Interviewer: Start with the residue that stands out most at this site.

Designer: A phenylalanine, held out on a loop of the target with a lysine close by. The target is arginyl-tRNA synthetase from Enterobacteriaceae, possibly just one domain of it, and the binder is a 68-residue minibinder. Structures and binding outcomes here are all computed; plausible as they may be, none is a measurement.

Interviewer: Here are the two starting sequences.
Target: MNIQALLSEKVSQAMIAAGAPADCEPQVRQSAKVQFGDYQANGMMAVAKKLGMAPRQLAEQVLTHLDLNGIASKVEIAGPGFINIFSRPGISGAARSAGAGFRSSGRHPTD
Starting binder: PPPGEATPEEERELVRVAFAVHMQIEDLREAEGDERAYRRRMRALIRAVDDAATVRDAIPALRPLLAQ

Predicted starting complex, target first:
Amino acid sequence: MNIQALLSEKVSQAMIAAGAPADCEPQVRQSAKVQFGDYQANGMMAVAKKLGMAPRQLAEQVLTHLDLNGIASKVEIAGPGFINIFSRPGISGAARSAGAGFRSSGRHPTD
Amino acid sequence: PPPGEATPEEERELVRVAFAVHMQIEDLREAEGDERAYRRRMRALIRAVDDAATVRDAIPALRPLLAQ
């Protein structure tokens, strides 16, 4: 499992908790510019139209359900309702090993 | 499928166009350093998306914002 797949799962779960359909697409992609983080979730825009919400309004709700502690150092709403995700140092290595936050017997980023 | 329902391709097109407009605004911010123009352009993008009733309506509302 790669970090992008892990983030996609987390974002879709948060979107569903915010009222999105169970088959929603979180549309998590690598960021186009390094200053916008490592990944960006773009899927709230189309879902917001289905829900009769502004995309930034939906993105705000999604953030309240999105728990990336230990995975992301920063998460922010950007533009018309995208979510920028800044990975913590070392998480991509742990995520490449799979199960970073799932099996924590000394697998935390360490010195 | 009803003519008013967006296809998955239309949903992805909406995201693609909105992303392109957003990146253009960010590029202009970097080039100009004009925060008032940046906020004005961002507000226009956000209004265009927010005011559209559907995915299908949002796409043509966004295209004029591209610097073409």
């Amino acid at each position: 499992m790669n970090i992008q797949a892990l983030l996609s799962e987390k974002v879709s779960q948060a979107m569903i908790a915010a009222g999105a359909p169970a088959d929603c697409e979180p549309q998590v992609r690598q960021s186009a510019k390094v200053q916008f983080g490592d990944y960006q979730a773009n899927g709230m825009m189309a879902v917001a139209k289905k829900l009769g919400m502004a995309p930034r309004q939906l993105a705000e709700q999604v953030l309240t359900h999105l728990d990336l502690n230990g995975i992301a150092s920063k998460v922010e709403i950007a533009g018309p309702g995208f979510i920028n995700i800044f990975s913590r140092p070392g998480i991509s290595g742990a995520a490449r090993s799979a199960g970073a936050g799932f099996r924590s017997s000394g697998r935390h980023p360490t010195d | 499928p009803p003519p008013g329902e967006a296809t998955p391709e239309e949903e992805r097109e909406l995201v693609r166009v909105a992303f392109a407009v957003h990146m253009q605004i960010e590029d202009l911010r970097e080039a100009e350093g004009d925060e008032r123009a940046y906020r004005r352009r961002m507000r226009a993008l956000i209004r265009a998306v927010d005011d559209a009733a559907t995915v299908r309506d949002a796409i043509p509302a966004l295209r004029p914002l591209l610097a073409q």
Which residues matter?

Designer: The phenylalanine is the target's Phe36, and the lysine is Lys33. Phe82, Gly79 and Pro80 add more nonpolar surface, while Lys49, Lys50 and Arg56 bring positive charge. The binder's first helix covers most of this. Its second helix, the loop after it and the start of the third reach Lys49 and its surroundings.

Interviewer: The first trial pairs E26D on helix 1 with I46V on helix 2. Would they hurt the binder's grip on the target?

Designer: No, predicted binding holds about steady, so the incumbent stays. Glu26 packs against the target's Phe36; Asp26 keeps that and adds a salt bridge with Lys33. Ile46 touches Arg56 and Pro80, and the shorter Val46 reaches only Arg56. Perhaps the gained charge pairing and the lost nonpolar contact cancel.

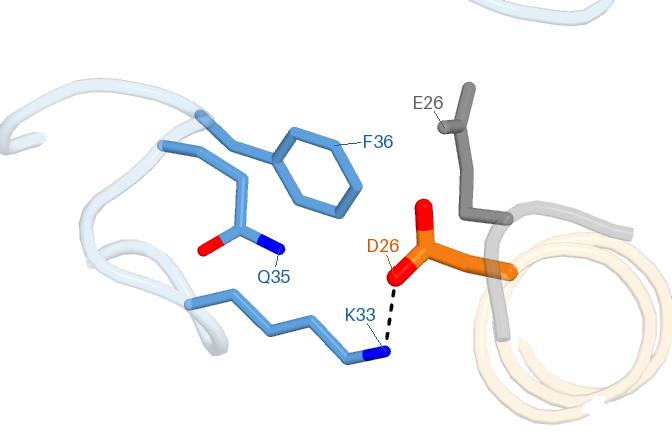
Close-up of E26D, with the old side chain in gray, the new one in orange, and the target's Lys33, Gln35 and Phe36 in blue. The close-ups each come from a single predicted structure, whose polar contacts are dashed; the description keeps to bonds found in a majority of the models.

Interviewer: Next, V49I, on helix 2. Relative to the incumbent, a tighter or a looser binder?

Designer: Neither; predicted affinity is about the same, and the incumbent stays. Val49 packs on the target's Met45 and Pro55, and its backbone hydrogen-bonds to Lys49. Ile49 does exactly the same. The mutation adds a little nonpolar bulk but no new contact, which probably explains the tie.

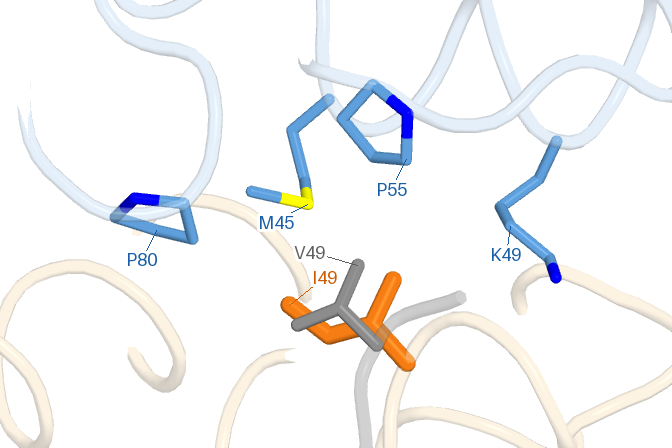
Close-up of V49I beside the target's Met45, Lys49, Pro55 and Pro80.

Interviewer: Now E11Y on helix 1 together with T54Q in the loop before helix 3. What is the expected affinity change?

Designer: A large decrease, so the incumbent stays. Glu11 forms a salt bridge with the target's Lys50 and packs on Ala46, despite lying near the like-charged Glu25. Thr54 makes only slight contact with Lys49. The modelled placement of the new side chains is too uncertain to read. Tyrosine has no negative charge to offer Lys50, a likely part of the cost, but the two mutations can't be separated.

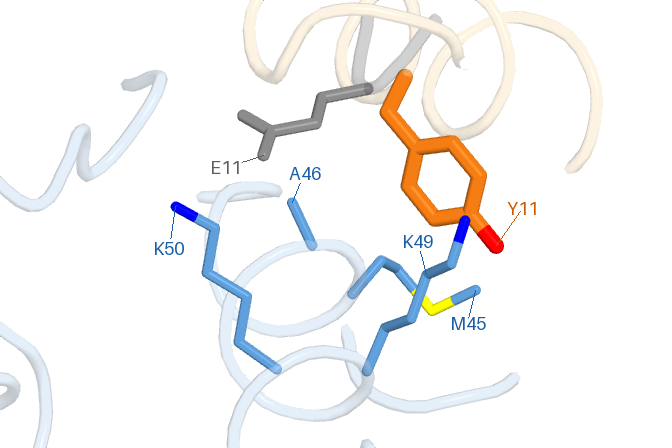
Close-up of E11Y near the target's Met45, Ala46, Lys49 and Lys50.

Interviewer: H22M+E26V, both on helix 1. How would you characterise the impact on the bound state?

Designer: It is predicted to be stabilised, clearly so, and both mutations carry forward. His22 packs on the target's Gly79 and Pro80, whereas Met22 packs on Phe36 and Phe82. Val26 keeps Glu26's contact with Phe36 and adds one with Lys33. Nonpolar side chains probably suit these aromatic neighbours better, though the trial doesn't say which mutation matters more.

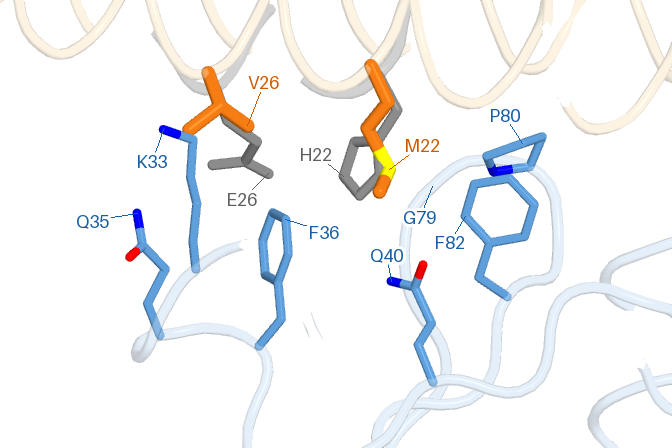
Close-up of H22M and E26V with the target's Lys33, Gln35, Phe36, Gln40, Gly79, Pro80 and Phe82.

Interviewer: Onto that incumbent go M23Y, on helix 1, and L45F, on helix 2. How would the binder fare?

Designer: Likely much worse than the incumbent, which stays. Met23 packs on the target's Lys33 and Phe36. Tyr23 keeps both, touches Ala32 and hydrogen-bonds to its backbone. Phe45 still packs on Pro80, as Leu45 does. Yet the binder's Phe19 loses Ala32 and Phe82, so the added ring bulk may be crowding it out. Which ring is to blame stays open.

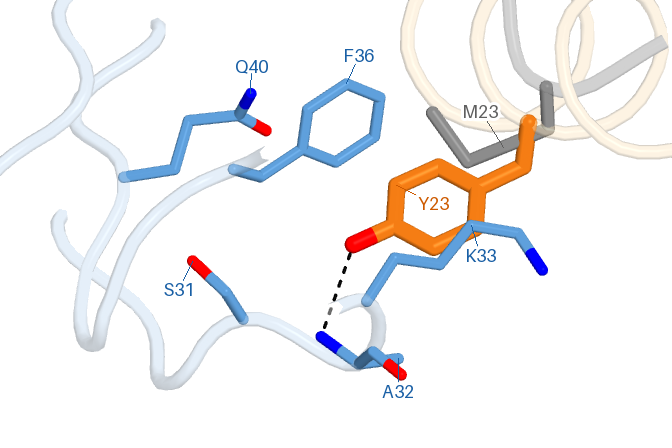
Close-up of M23Y with the target's Ser31, Ala32, Lys33, Phe36 and Gln40.

Interviewer: F19M, alone, on helix 1. Would it hurt the grip?

Designer: No, it is predicted to improve it clearly, and Met19 joins the incumbent. Phe19 packs on the target's Ala32 and Phe82. Met19 keeps Phe82, while the binder's Met23 picks up Ala32. A flexible, unbranched side chain may simply fit this nonpolar spot better than a rigid ring.

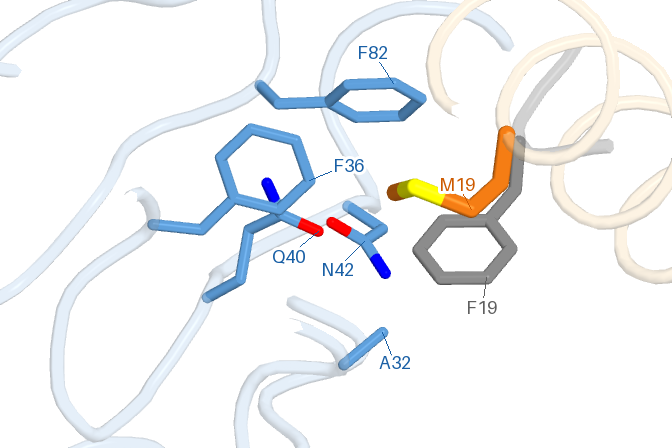
Close-up of F19M near the target's Ala32, Phe36, Gln40, Asn42 and Phe82.

Interviewer: M42H, on helix 2. Tighter or looser than the incumbent?

Designer: Neither; the predicted affinity roughly matches, so Met42 remains. Met42 packs on the target's Gly79. His42 does too, and its side chain hydrogen-bonds to Gly79's backbone. That polar gain may be paid for by the loss of a more nonpolar side chain.

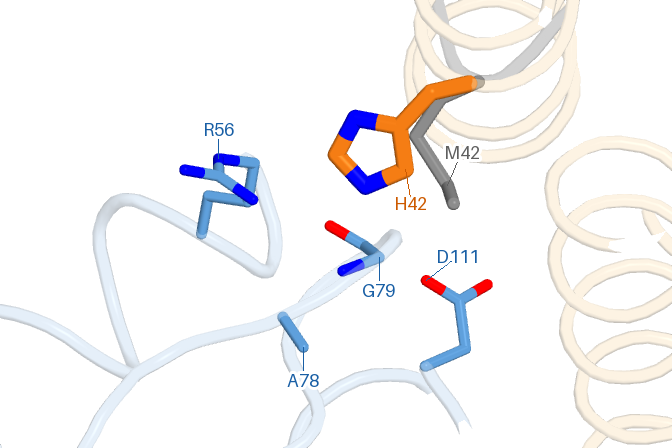
Close-up of M42H with the target's Arg56, Ala78, Gly79 and Asp111.

Interviewer: Back to helix 1 with M23D. What is the expected affinity change?

Designer: A clear decrease, and the incumbent stays. Met23 packs on the target's Ala32, Lys33 and Phe36; Asp23 retains only Lys33, with no salt bridge modelled. A charged side chain is probably a poor neighbour for Phe36, even with a lysine nearby.

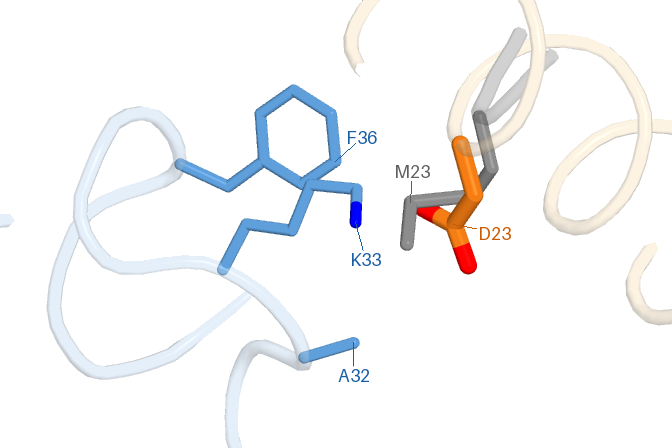
Close-up of M23D beside the target's Ala32, Lys33 and Phe36.

Interviewer: Three together: V15A and M22Y on helix 1, A53P in the loop. What is the impact on the bound state?

Designer: It is predicted to be essentially unaltered, so the incumbent stays. Ala15 still packs on the target's Asn42, as Val15 does. Tyr22 keeps Phe36 and Phe82 and adds Gly79. Residue 53 only grazes Lys49 either way. Elsewhere, Glu11's backbone gains a hydrogen bond to Gln27 and Arg12 a salt bridge with Glu25, while Val49 loses Pro55. Gains and losses may balance.

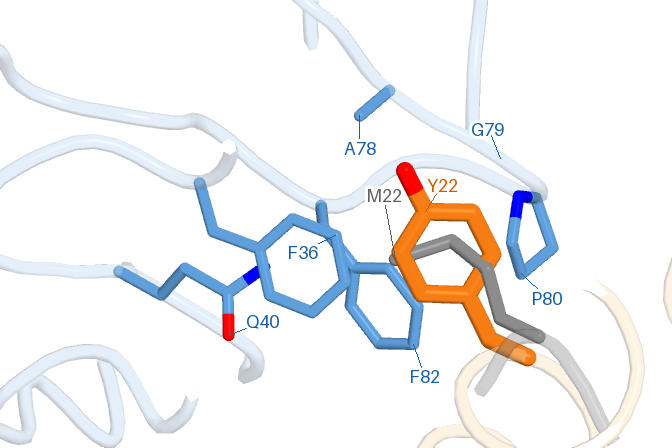
Close-up of M22Y, from the V15A+M22Y+A53P variant, with the target's Phe36, Gln40, Ala78, Gly79, Pro80 and Phe82.

Interviewer: The same without the change at 15, so M22Y+A53P. How would it fare?

Designer: Likely worse than the incumbent, clearly so, and it is set aside. Tyr22 and Pro53 make the same contacts as before, but the gains at Glu11 and Arg12 are absent. The two trials differ only by V15A, so alanine at 15 seems to offset a cost from the other pair. Tyrosine's polar hydroxyl among nonpolar neighbours may be part of that cost.

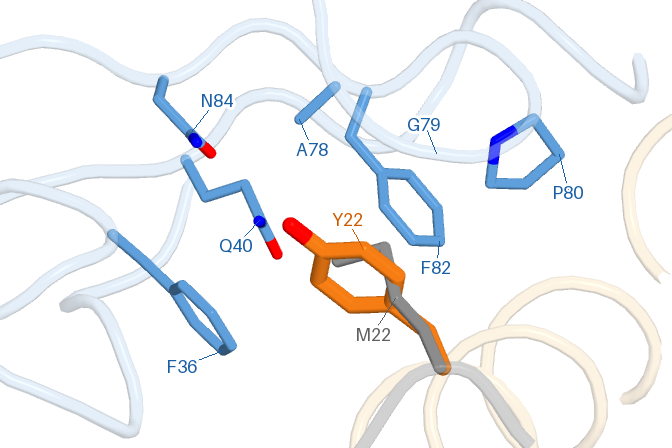
Close-up of M22Y, from the M22Y+A53P variant, with the target's Phe36, Gln40, Ala78, Gly79, Pro80, Phe82 and Asn84.

Interviewer: Y38H, at the start of helix 2. Would it hurt the grip?

Designer: No, predicted binding holds about steady, and the incumbent stays. Tyr38 packs on the target's Asp111, near the end of the chain; His38 has no lasting contact. That contact probably contributes little.

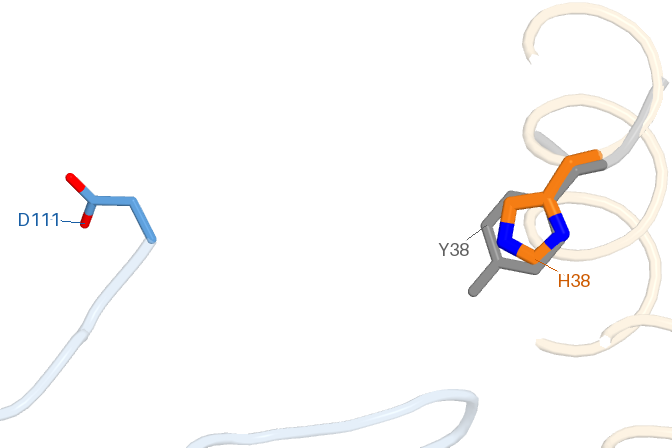
Close-up of Y38H near the target's Asp111.

Interviewer: R12L+L14A on helix 1, with A52K in the loop. Tighter or looser?

Designer: Much looser, by prediction, so the incumbent stays. Residue 12 only brushes the target's Gln27 before and after. Leu14 packs on Met45, but Ala14 hardly reaches it. Lys52 keeps Ala52's backbone hydrogen bond to Lys49, though Asp50 loses its own. Shrinking Leu14 plausibly uncovers Met45, but the shares of blame can't be divided.

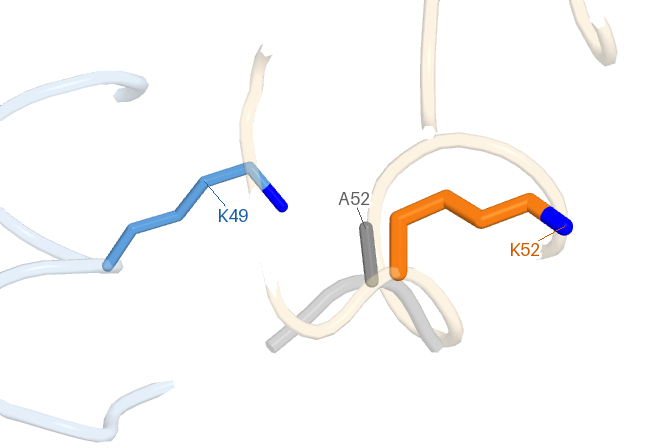
Close-up of A52K beside the target's Lys49.

Interviewer: V55Q, alone, on helix 3. What is the expected affinity change?

Designer: A large decrease; Val55 stays. It packs on the target's Ala46 and Lys49, while Gln55 has only a faint touch on Lys49. Glu11's salt bridge with Lys50 disappears from the model too. A polar side chain is probably a poor substitute for valine against Ala46.

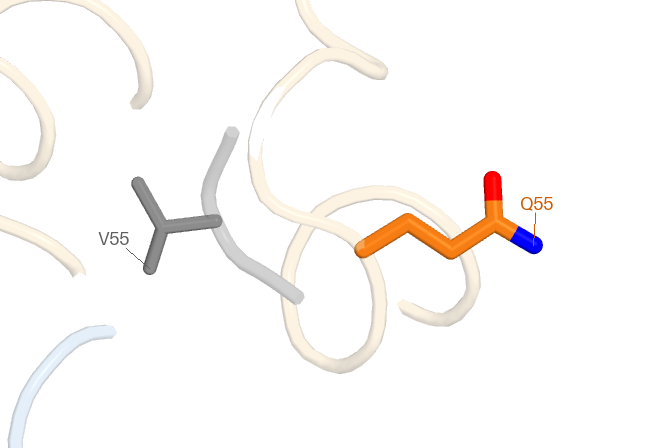
V55Q, with the old binder laid onto the new pose and no target residue close enough to be drawn.

Interviewer: M42R, on helix 2. What happens to the bound state?

Designer: It is predicted to be clearly destabilised, and the incumbent stays. Met42's packing on the target's Gly79 goes, and Arg42 ends up near Arg56. Two positive charges repel, which likely explains why arginine fails where the earlier histidine holds level.

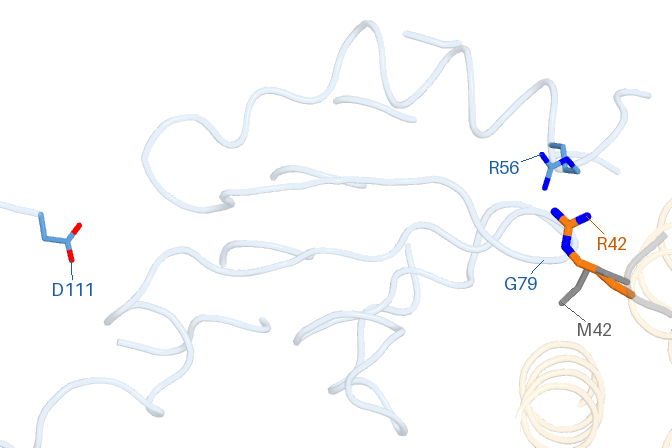
Close-up of M42R with the target's Arg56, Gly79 and Asp111.

Interviewer: Y38W+D50E, both on helix 2. How would the binder fare?

Designer: Likely worse than the incumbent, by a clear margin, so neither is kept. Trp38 loses Tyr38's contact with the target's Asp111, but so does His38, at no predicted cost. Glu50 keeps Asp50's backbone hydrogen bond to Lys49 and even packs on Ala54. The contacts don't explain this result.

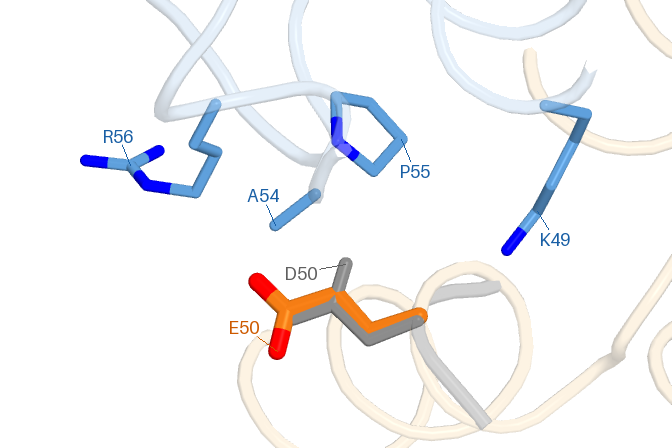
Close-up of D50E near the target's Lys49, Ala54, Pro55 and Arg56.

Interviewer: I46Y on helix 2, A52D in the loop and V55W on helix 3. Would they hurt the grip?

Designer: Yes, binding is predicted to weaken greatly, and the incumbent stays. Tyr46 keeps Ile46's contacts with the target's Arg56 and Gly79, and Trp55 keeps Val55's with Ala46 and Lys49. But the backbone hydrogen bonds from residues 50 and 52 to Lys49 both vanish. Losing them probably hurts, whichever mutation is responsible.

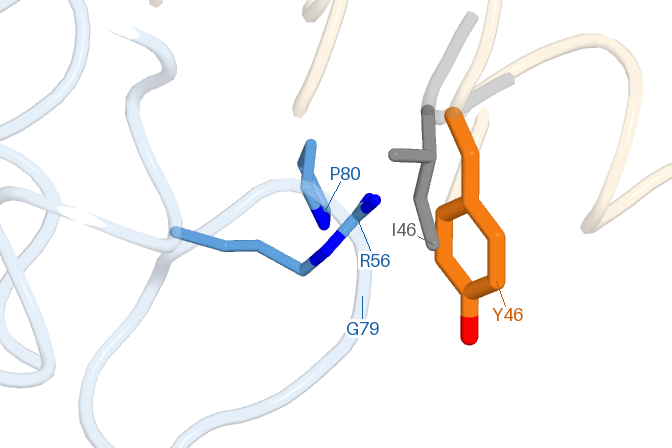
Close-up of I46Y beside the target's Arg56, Gly79 and Pro80.

Interviewer: V15A+M23V+D27E, all on helix 1. Tighter or looser than the incumbent?

Designer: Tighter, clearly, by prediction, and all three carry forward. Ala15 still packs on the target's Asn42. Val23 keeps Lys33 but gives up Ala32 and Phe36, and Glu27 preserves Asp27's salt bridge with Lys33. Glu11's backbone bond to Gln27 and Arg12's salt bridge with Glu25 appear, as in the earlier trial with V15A. The smaller residue may let the helix settle closer there, though the trio's credit remains shared.

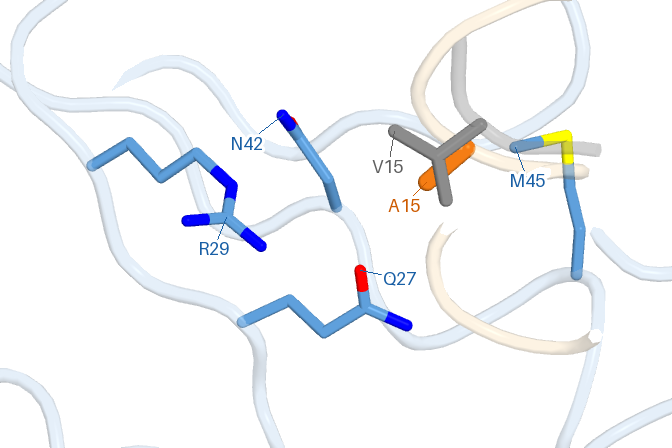
Close-up of V15A with the target's Gln27, Arg29, Asn42 and Met45.

Interviewer: On that incumbent, A15M and E30P on helix 1, plus A53K in the loop. What is the expected affinity change?

Designer: A large decrease, so the incumbent stands. Met15 packs on the target's Gln27 as well as Asn42, but the gains at Glu11 and Arg12 vanish. Lys53 still only skims Lys49. Glu30 has a salt bridge with Lys33 and a hydrogen bond to Gln35; Pro30 has neither. Proline also tends to disrupt helices, a likely contributor, though not an isolated one.

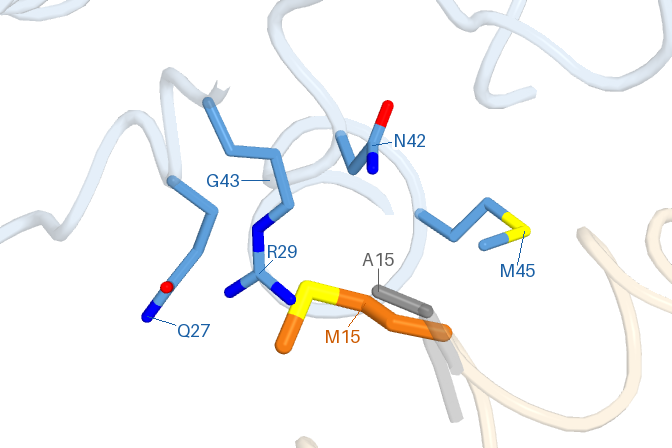
Close-up of A15M with the target's Gln27, Arg29, Asn42, Gly43 and Met45.

Interviewer: Which design is the overall best, then?

Designer: The incumbent from the V15A+M23V+D27E trial, which also carries F19M, H22M and E26V. It is predicted to bind far better than the starting design, with a confidently modelled interface.
Final binder: PPPGEATPEEERELARVAMAVMVQIVELREAEGDERAYRRRMRALIRAVDDAATVRDAIPALRPLLAQ

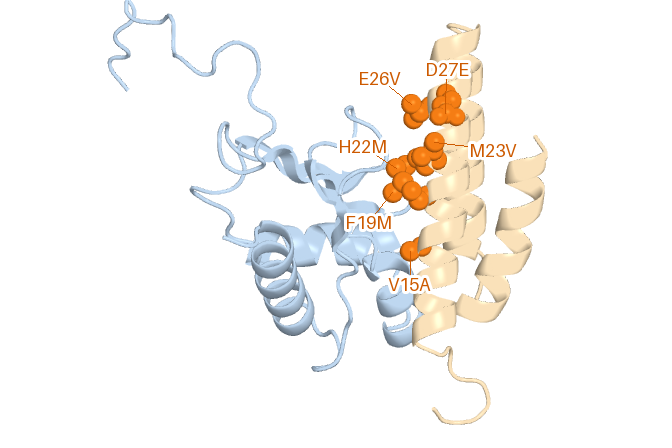
The whole final complex, with the target in pale blue, the binder in pale orange, and the side chains that differ from the start as orange spheres.

Interviewer: So what does this target want from a binder?

Designer: The predictions favor a first helix with a nonpolar face towards Phe36 and Phe82. Methionine suits 19, where it beats phenylalanine on its own. Methionine at 22 and valine at 26 look good as a pair. Position 23 accepts methionine or valine; aspartate is costly there, and tyrosine looks risky. Alanine at 15 seems to help.

Around that face, charge should be matched. Acids at 27 and 30 pair with Lys33, Glu11 with Lys50, and Arg12 with Glu25. Their individual worth is less certain, because no trial tests any of them alone.

Towards Lys49, the predictions favor valine at 55, where glutamine alone is very costly. Position 49 takes valine or isoleucine, and the backbone bonds from 50 and 52 look worth protecting. Leucine at 14 seems worth keeping for Met45. At 42, methionine or histidine serves, but arginine, close to Arg56, does not.

What to avoid, then, is charge against Phe36, positive charge beside Arg56 and a polar side chain at 55. Proline at 30 and bulky rings at 23, 46 or 55 also look unwise, though those warnings come from combined mutations.